User: What are the sequences?

Model: The target is a HutD family protein from Hyphomicrobiales: MEILKASDRKPMPWKNGGGETIEIAVHPADASLETFDWRLSIATVAVDGPFSTFAGIDRTIAVLTGDGMDMRIDGEPQRLTPETAPFPFQGDSKTEAWLIGGPVRDLNIMSRRTTLRHRMERLDITAPTRIETEGGECLVLAVDACRVGDVVLDVYDVARLAPTSMPVTVEPQGRTRIFVIRLFAA

The starting binder is a 70-residue minibinder: MTREERDEAFDQFLELKDAFEEFLDERGLSFDDLTGDEVLELAEEFFRERGLYDPQKAYIFFQFYAAQNQ

The two are predicted to dock like this:
Amino acid sequence: MEILKASDRKPMPWKNGGGETIEIAVHPADASLETFDWRLSIATVAVDGPFSTFAGIDRTIAVLTGDGMDMRIDGEPQRLTPETAPFPFQGDSKTEAWLIGGPVRDLNIMSRRTTLRHRMERLDITAPTRIETEGGECLVLAVDACRVGDVVLDVYDVARLAPTSMPVTVEPQGRTRIFVIRLFAA
Amino acid sequence: MTREERDEAFDQFLELKDAFEEFLDERGLSFDDLTGDEVLELAEEFFRERGLYDPQKAYIFFQFYAAQNQ
């Protein structure tokens, strides 16, 4: 189990001052925005506007903090808040967002449609919860600090599990929110 | 800005995005190496060369283009 610490990350401010992006992980290592097979990121969005377009990429987005945003995806409205389930859409869709209130922080998983697929699940847990990889690479992101196996995850730390890894137990600290992302061959 | 005006601006962004990327490539420039001010200046020059110069439209295009790392 590899641990990706939030404290090791460097935010990348957008050139217009309207937000910033933190890349949590990318595959292959050192892949560019044009060459990745999959990418996990957190964005802070402080202004209304379009989402970047990623040809041949499937996305799932979840709101972590803020009041949420009203999205329009190929003309179809979708409201996302911290209580909305992770929302899948195509990265090559015409996508716009309007903030409902102040800045939003969101979690994004992207994968190349021809080689991979993904699932993102939000769990609000109050008891020990077993996480299985289901035969895919599995990423467990802590929204609240918790213990994963023998390791404590701080806020926005990620535990990375190989496809063949044995199940791990997540021990909550009170009511605890986590995200589980699984990646599979297409 | 009204929703209709924003939708029009976004459609214009989609129409011109690839041409702007070619404009940068022809000059040996990479978005990653440019500051926000430099991208804005290049967007203004791009609009001017195409006979589309309107400072507000160039600025809105810059706003959309420079947010591409979402």
């Amino acid at each position: 189990m590899e641990i990706l610490k939030a404290s090791d990350r460097k935010p990348m401010p957008w050139k217009n001052g309207g937000g910033e992006t933190i890349e949590i992980a990318v595959h292959p290592a050192d892949a560019s925005l044009e060459t990745f097979d999959w990418r996990l990121s957190i964005a802070t969005v402080a202004v209304d506007g379009p989402f970047s377009t990623f040809a041949g990429i499937d996305r799932t987005i979840a709101v972590l903090t803020g009041d949420g945003m009203d999205m329009r995806i190929d003309g179809e409205p979708q409201r996302l808040t911290p209580e909305t389930a992770p929302f899948p859409f195509q990265g090559d869709s015409k996508t716009e967002a309007w903030l409902i209130g102040g800045p939003v922080r969101d979690l994004n998983i992207m994968s190349r449609r021809t080689t991979l697929r993904h699932r993102m699940e939000r769990l609000d847990i109050t008891a020990p919860t077993r996480i299985e990889t289901e035969g895919g690479e599995c990423l467990v992101l802590a929204v609240d600090a918790c213990r994963v196996g023998d390791v404590v995850l701080d806020v926005y730390d990620v535990a990375r599990l190989a496809p063949t890894s044995m199940p791990v137990t997540v021990e909550p600290q009170g009511r605890t929110r986590i995200f589980v992302i699984r990646l599979f061959a297409a | 800005m009204t929703r209709e005006e924003r939708d029009e601006a976004f459609d214009q962004f989609l129409e011109l995005k690839d041409a702007f990327e070619e404009f940068l490539d022809e000059r040996g420039l990479s978005f990653d190496d440019l500051t926000g001010d430099e991208v804005l200046e290049l967007a203004e020059e791009f609009f001017r060369e195409r006979g589309l110069y309107d400072p507000q439209k160039a600025y809105i295009f810059f706003q959309f283009y420079a947010a591409q790392n979402q």

User: Where do they meet?

Model: The binder's first helix lies against the target's Pro50, Lys94, Glu96 and Trp98. A binder loop reaches target Lys15, the third helix meets Lys15, Asn16 and Pro50, and the tail runs past Trp14, Phe51 and Ser52. All structures and binding outcomes here come from prediction, and none is measured.

User: Weaker or stronger: the binder with L34F?

Model: Weaker, by prediction. The binder's loop residue Leu34 hydrogen-bonds to target Lys15 through its backbone, so a ring adds nothing obvious to that bond. The variant cannot be placed reliably on the target, leaving the cause unclear.

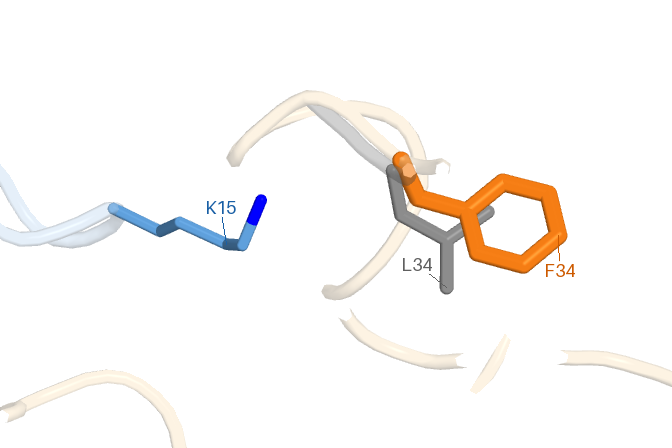
L34F beside target Lys15, with the old side chain gray, the new one orange and target residues blue. These views use one predicted model apiece and draw its polar contacts as dashes; the text counts only contacts that most of the models share.

User: Compared with the start, does F10W/L34I improve binding?

Model: No, predicted binding declines. Phe10, in the binder's first helix, rests against target Pro50, Lys94 and Glu96. Tryptophan may be too large there, but isoleucine also adds branching near the loop's backbone. With no dependable modelled complex, neither edit can be singled out.

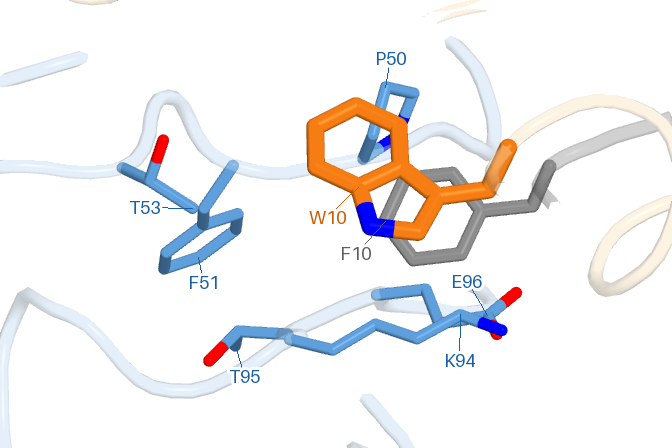
F10W with target Pro50, Lys94 and Glu96.

User: Statement: R3Y/F31H would impair recognition of the target. True?

Model: True, recognition is predicted to suffer. The binder's Arg3 touches target Trp98 and sits near the like charge of Arg72, while its loop residue Phe31 lies against target Lys15. Removing a repulsion sounds helpful, but the variant's position is too uncertain to explain the loss.

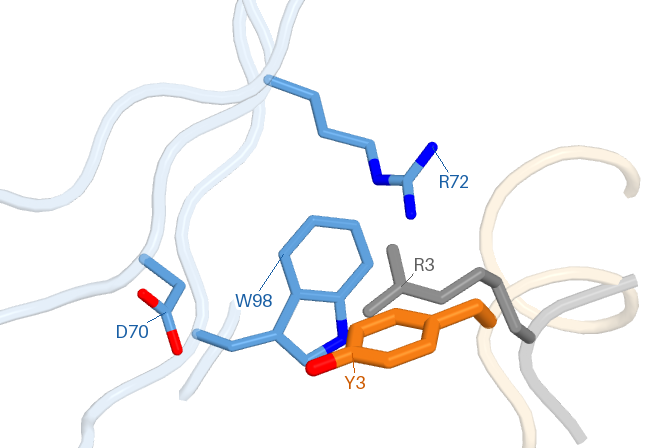
R3Y with target Asp70, Arg72 and Trp98.

User: Does the L14F variant enhance binding?

Model: Yes, predicted binding rises greatly. Leu14, in the binder's first helix, reaches only target Lys94, whereas phenylalanine also covers Pro50 and Glu96. The binder's Phe10 gains target Gly49, and its Phe13 gains Pro50.

There are costs: binder Asp11 loses its salt bridge to target Lys94 and approaches the like-charged Glu96, Phe10 leaves Lys94, and Arg3 leaves Trp98. Gathering aromatic rings around the target's proline apparently outweighs these. This variant becomes the current lead.

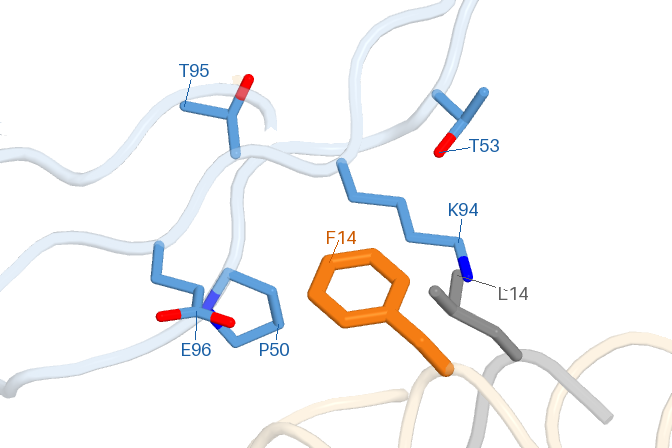
L14F with target Pro50, Lys94 and Glu96.

User: Weaker or stronger with F64Y/N69D?

Model: Predicted to be weaker. In the binder's third helix, Tyr64 touches target Gly49 and Pro50 just as phenylalanine does. In the tail, Asp69 keeps the backbone bond to target Ser52 and adds contact with Thr21 and a salt bridge to Arg39. These contacts don't explain the decline, though stripping water from a new hydroxyl or charge can be costly.

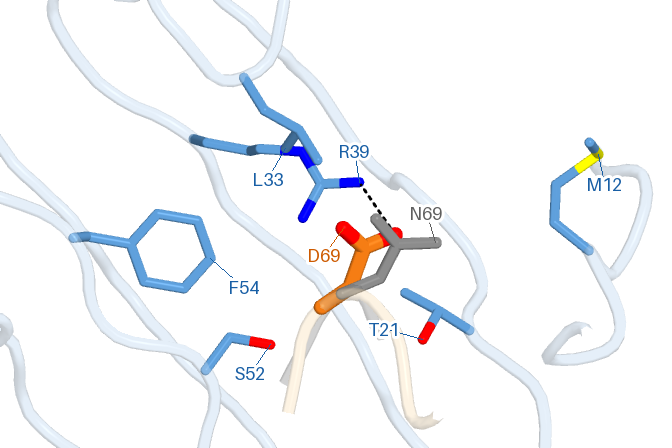
N69D with target Thr21, Arg39 and Ser52.

User: Against the current lead, does L34M/F62G improve binding?

Model: No, computed binding is on a par. The binder's Met34 keeps the backbone bond to target Lys15. Gly62, in the third helix, gives up the ring's contact with target Asn16, and binder Gln68 loses a backbone bond to target Trp14. Those contacts seem dispensable here, but the edits are not kept.

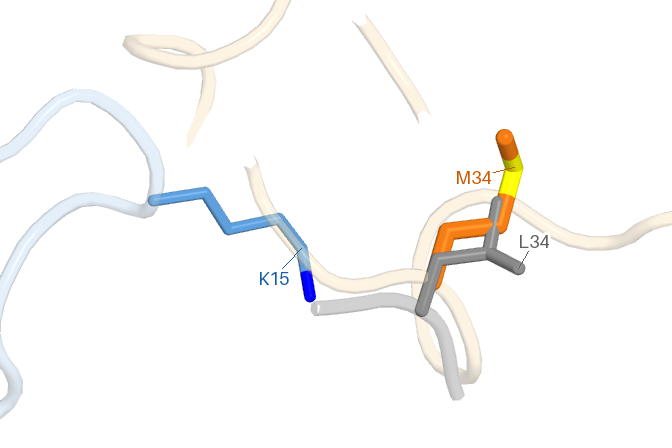
L34M beside target Lys15.

User: Statement: F64A/A67N would impair recognition. True?

Model: True, and the predicted loss is large. The binder's Phe64 covers target Gly49 and Pro50, and Ala67, just past the third helix, touches target Trp14. Losing a ring from the proline patch is a plausible cause, but no reliable arrangement emerges, and the asparagine could contribute.

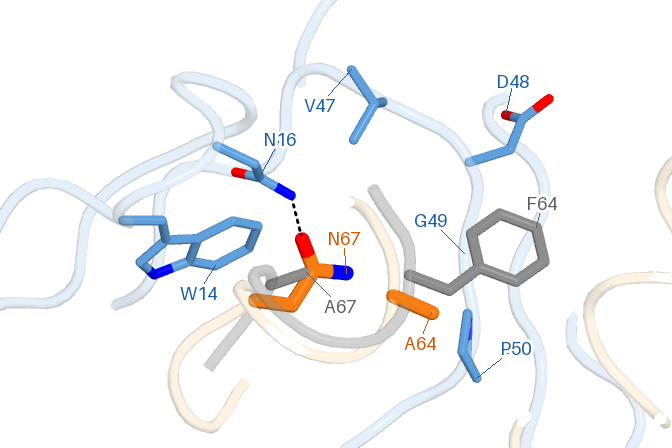
F64A/A67N with target Trp14, Gly49 and Pro50.

User: Does the A67R/Q68G variant enhance binding?

Model: Yes, it enhances predicted binding. The binder's Arg67 keeps alanine's contact with target Trp14, extends over Gly49 and Pro50, and hydrogen-bonds to the backbone of Val47, Asp48 and Pro50. Arginine suits such a loop, with a long stem for packing and a tip that donates bonds to carbonyls.

Binder Gly68 loses glutamine's backbone bond to target Trp14, while Ala66 gains one with Asn16. Glycine may let the tail adjust, so the credit belongs to the pair. Both edits join the current lead.

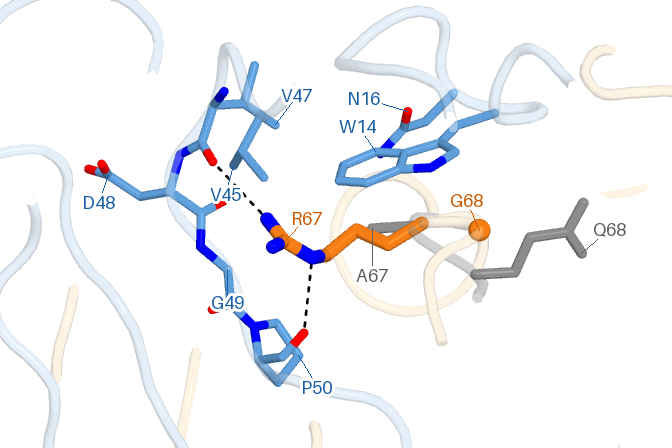
A67R/Q68G with target Trp14, Val47, Asp48, Gly49 and Pro50.

User: Weaker or stronger with F13Q/F62E?

Model: Far weaker in the prediction, with no trustworthy placement on the target. Polar side chains replace the binder's Phe13, against target Pro50, and Phe62, against Asn16. The earlier tolerance of Gly62 casts suspicion on position 13, although a charged glutamate could do harm that glycine does not.

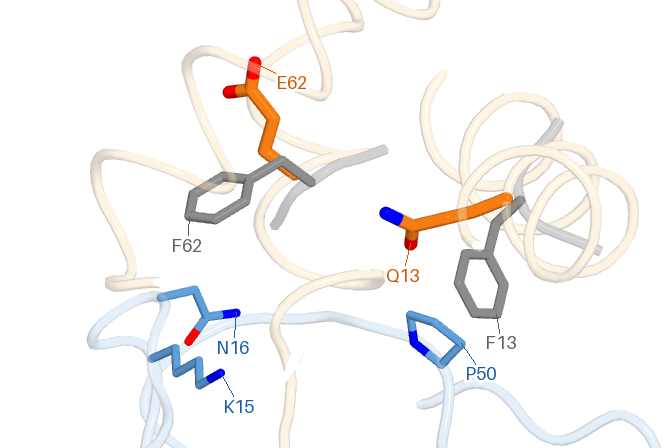
F13Q/F62E with target Lys15, Asn16 and Pro50.

User: Does R3L/N69F improve on the current lead?

Model: No, predicted binding is about level. The binder's Leu3 removes the repulsion with target Arg72 but makes no lasting contact. Where binder Asn69 only grazes the surface, Phe69 lies against target Leu33, Ser52 and Phe54 and bonds to Thr21 through its backbone. These apparent gains bring no net benefit, and the lead stays.

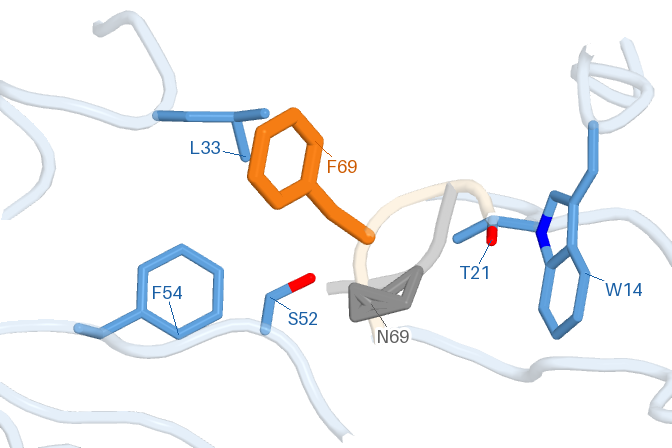
N69F with target Thr21, Leu33, Ser52 and Phe54.

User: Statement: F10E would impair recognition. True?

Model: True, severely so in the model, which no longer settles on a placement. The binder's Phe10 spans target Gly49, Pro50 and Glu96. Glutamate removes that nonpolar cover and would bring a negative charge near Glu96, both likely penalties. As a lone edit, it shows that this position matters.

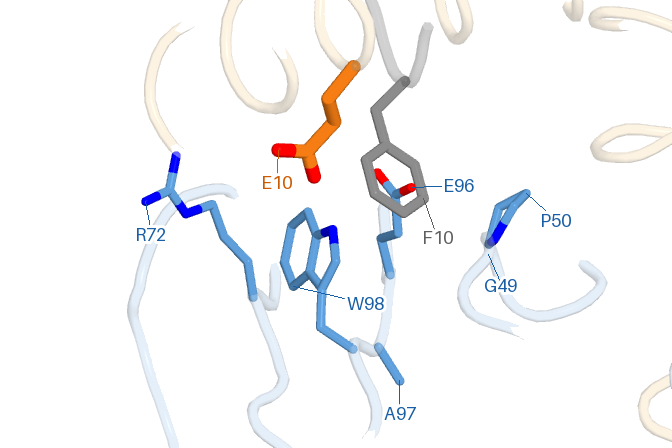
F10E with target Gly49, Pro50 and Glu96.

User: Does the D7R/F14M variant enhance binding?

Model: No, it reduces predicted binding. In the first helix, the binder's Asp7 forms a salt bridge with target Arg72, and Arg7 turns that attraction into repulsion. Met14 touches only target Lys94, abandoning Pro50 and Glu96, while binder Phe10 loses Gly49. Either edit could account for the decline.

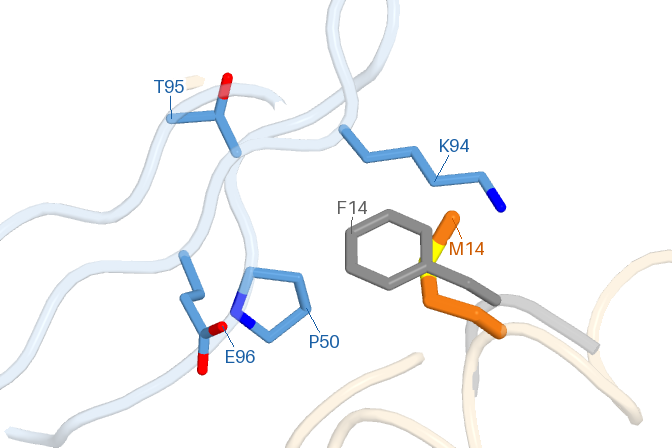
F14M with target Pro50, Lys94 and Glu96.

User: Weaker or stronger with F14Q/F31H?

Model: Much weaker, as computed. The binder's His31 preserves phenylalanine's contacts with target Lys15, but Gln14 leaves Pro50, Lys94 and Glu96 and merely brushes Thr53. Binder Phe10 shifts from target Gly49 and Glu96 to Lys94, and the return of Asp11's salt bridge to Lys94 doesn't compensate. This points toward the lost ring at position 14, though His31 may contribute.

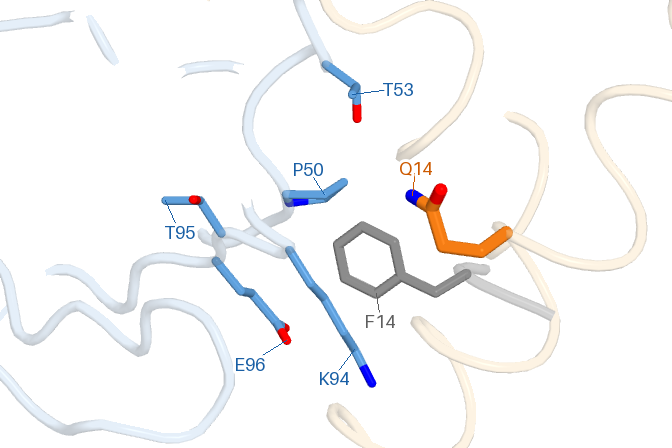
F14Q with target Pro50, Thr53, Lys94 and Glu96.

User: Compared with the current lead, does L34W improve binding?

Model: No, modelled binding declines. The binder's Trp34 retains the backbone bond to target Lys15, but nearby Phe31 loses its own. Since phenylalanine at 34 also fares worse, bulky rings there may distort the loop that holds this lysine.

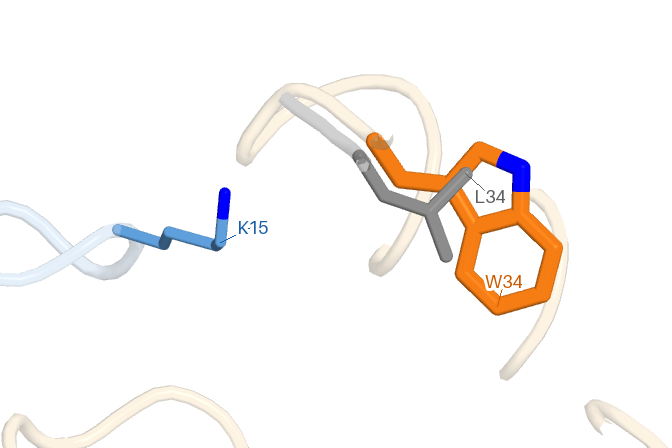
L34W beside target Lys15.

User: Statement: D32Y/G36Y would impair recognition. True?

Model: True, predicted recognition falls sharply. The binder's Asp32 bonds to target Lys15 through its backbone, whereas Tyr32 makes only glancing contact with Lys15 and Leu33. In the second helix, binder Gly36 hardly reaches the target; Tyr36 meets Asn16, and binder Phe62 loses that contact. Crowding, or losing a negative charge near the lysine, may be responsible.

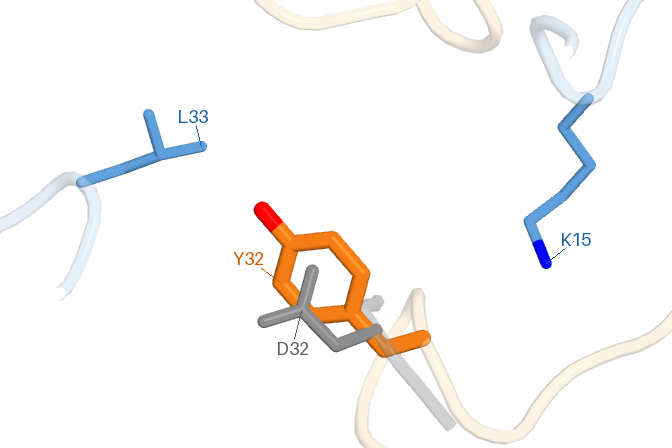
D32Y with target Lys15 and Leu33.

User: Does the R50K/Q63M variant enhance binding?

Model: Yes, binding is predicted to improve. In the binder's third helix, Met63 keeps glutamine's backbone bond to target Asn16 and also nestles against it. Binder position 50, in the second helix, has no persistent target contact as arginine or lysine. Methionine's flexible, nonpolar side chain is thus the likelier contributor, though it is not tested alone. Both edits enter the current lead.

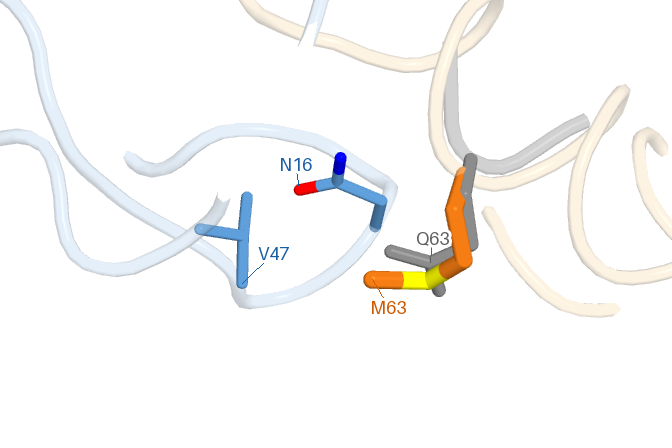
Q63M with target Asn16 and Val47.

User: Weaker or stronger with Q70H?

Model: Neither, by prediction. The binder's terminal Gln70 touches target Ala43 and Phe51 and hydrogen-bonds with Arg59 and Asp106. Histidine loses Arg59 but keeps the others, adding contact with Trp14 and Val45 and bonds to Ser52. Binder Gly68 also gains a bond to target Ser52 as Asn69 loses one. The exchanges seem to balance, and Gln70 stays.

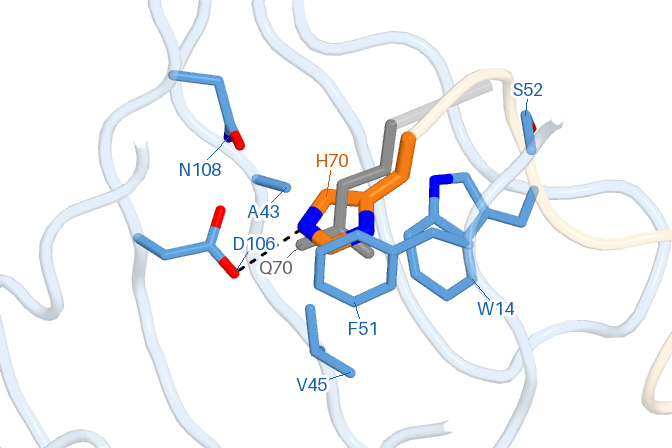
Q70H with target Trp14, Ala43, Val45, Phe51, Ser52 and Asp106.

User: Does F31Y improve on the current lead?

Model: No, predicted binding is comparable. The binder's Tyr31 lies against target Lys15 and bonds to it through the backbone, as phenylalanine does. The hydroxyl appears to add nothing, so Phe31 remains.

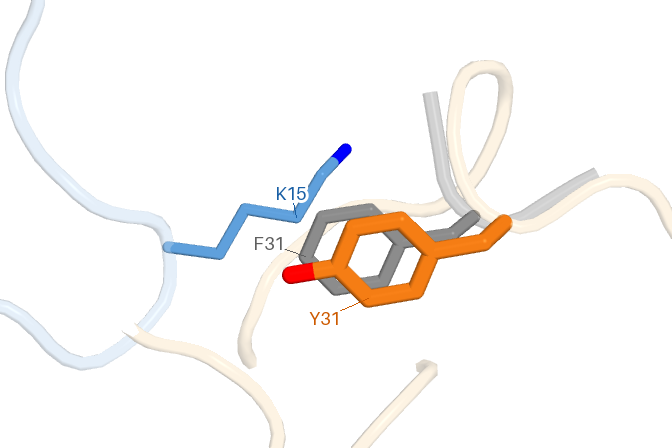
F31Y beside target Lys15.

User: Which design is best overall?

Model: The one carrying L14F/R50K/Q63M/A67R/Q68G. It is predicted to bind far better than the start, with a confidently modelled interface.

Its sequence is: MTREERDEAFDQFFELKDAFEEFLDERGLSFDDLTGDEVLELAEEFFREKGLYDPQKAYIFFMFYARGNQ

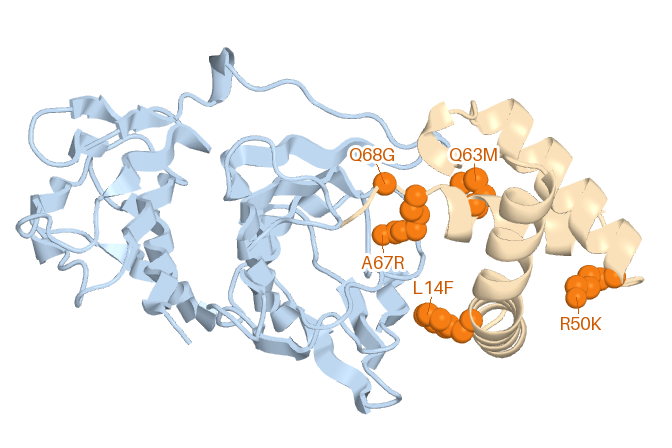
The whole final complex, with the target pale blue, the binder pale orange and side chains that differ from the start as orange spheres.

User: What does this target want from a binder?

Model: The predictions favor aromatic cover around target Pro50, supplied by phenylalanines at binder positions 10, 13, 14 and 64. Single edits support 10 and 14, while the evidence for 13 and 64 comes from pairs. They also favor Arg67, alongside Gly68, to bond with the backbone of that same target loop, and an acidic residue at binder position 7 facing target Arg72.

At target Lys15 and Asn16, the favored designs preserve backbone bonds from binder positions 31, 32, 34, 63 and 66, with phenylalanine or tyrosine at 31, leucine or methionine at 34 and probably methionine at 63. The binder's last two positions accept some variation, but extra contacts there bring no predicted gain.

The changes to avoid, by these predictions, are polar or small replacements for the rings around target Pro50, large aromatics at binder position 34, and tyrosines at 32 and 36 together. A salt bridge alone is a poor guide, since variants here gain one and still fare worse.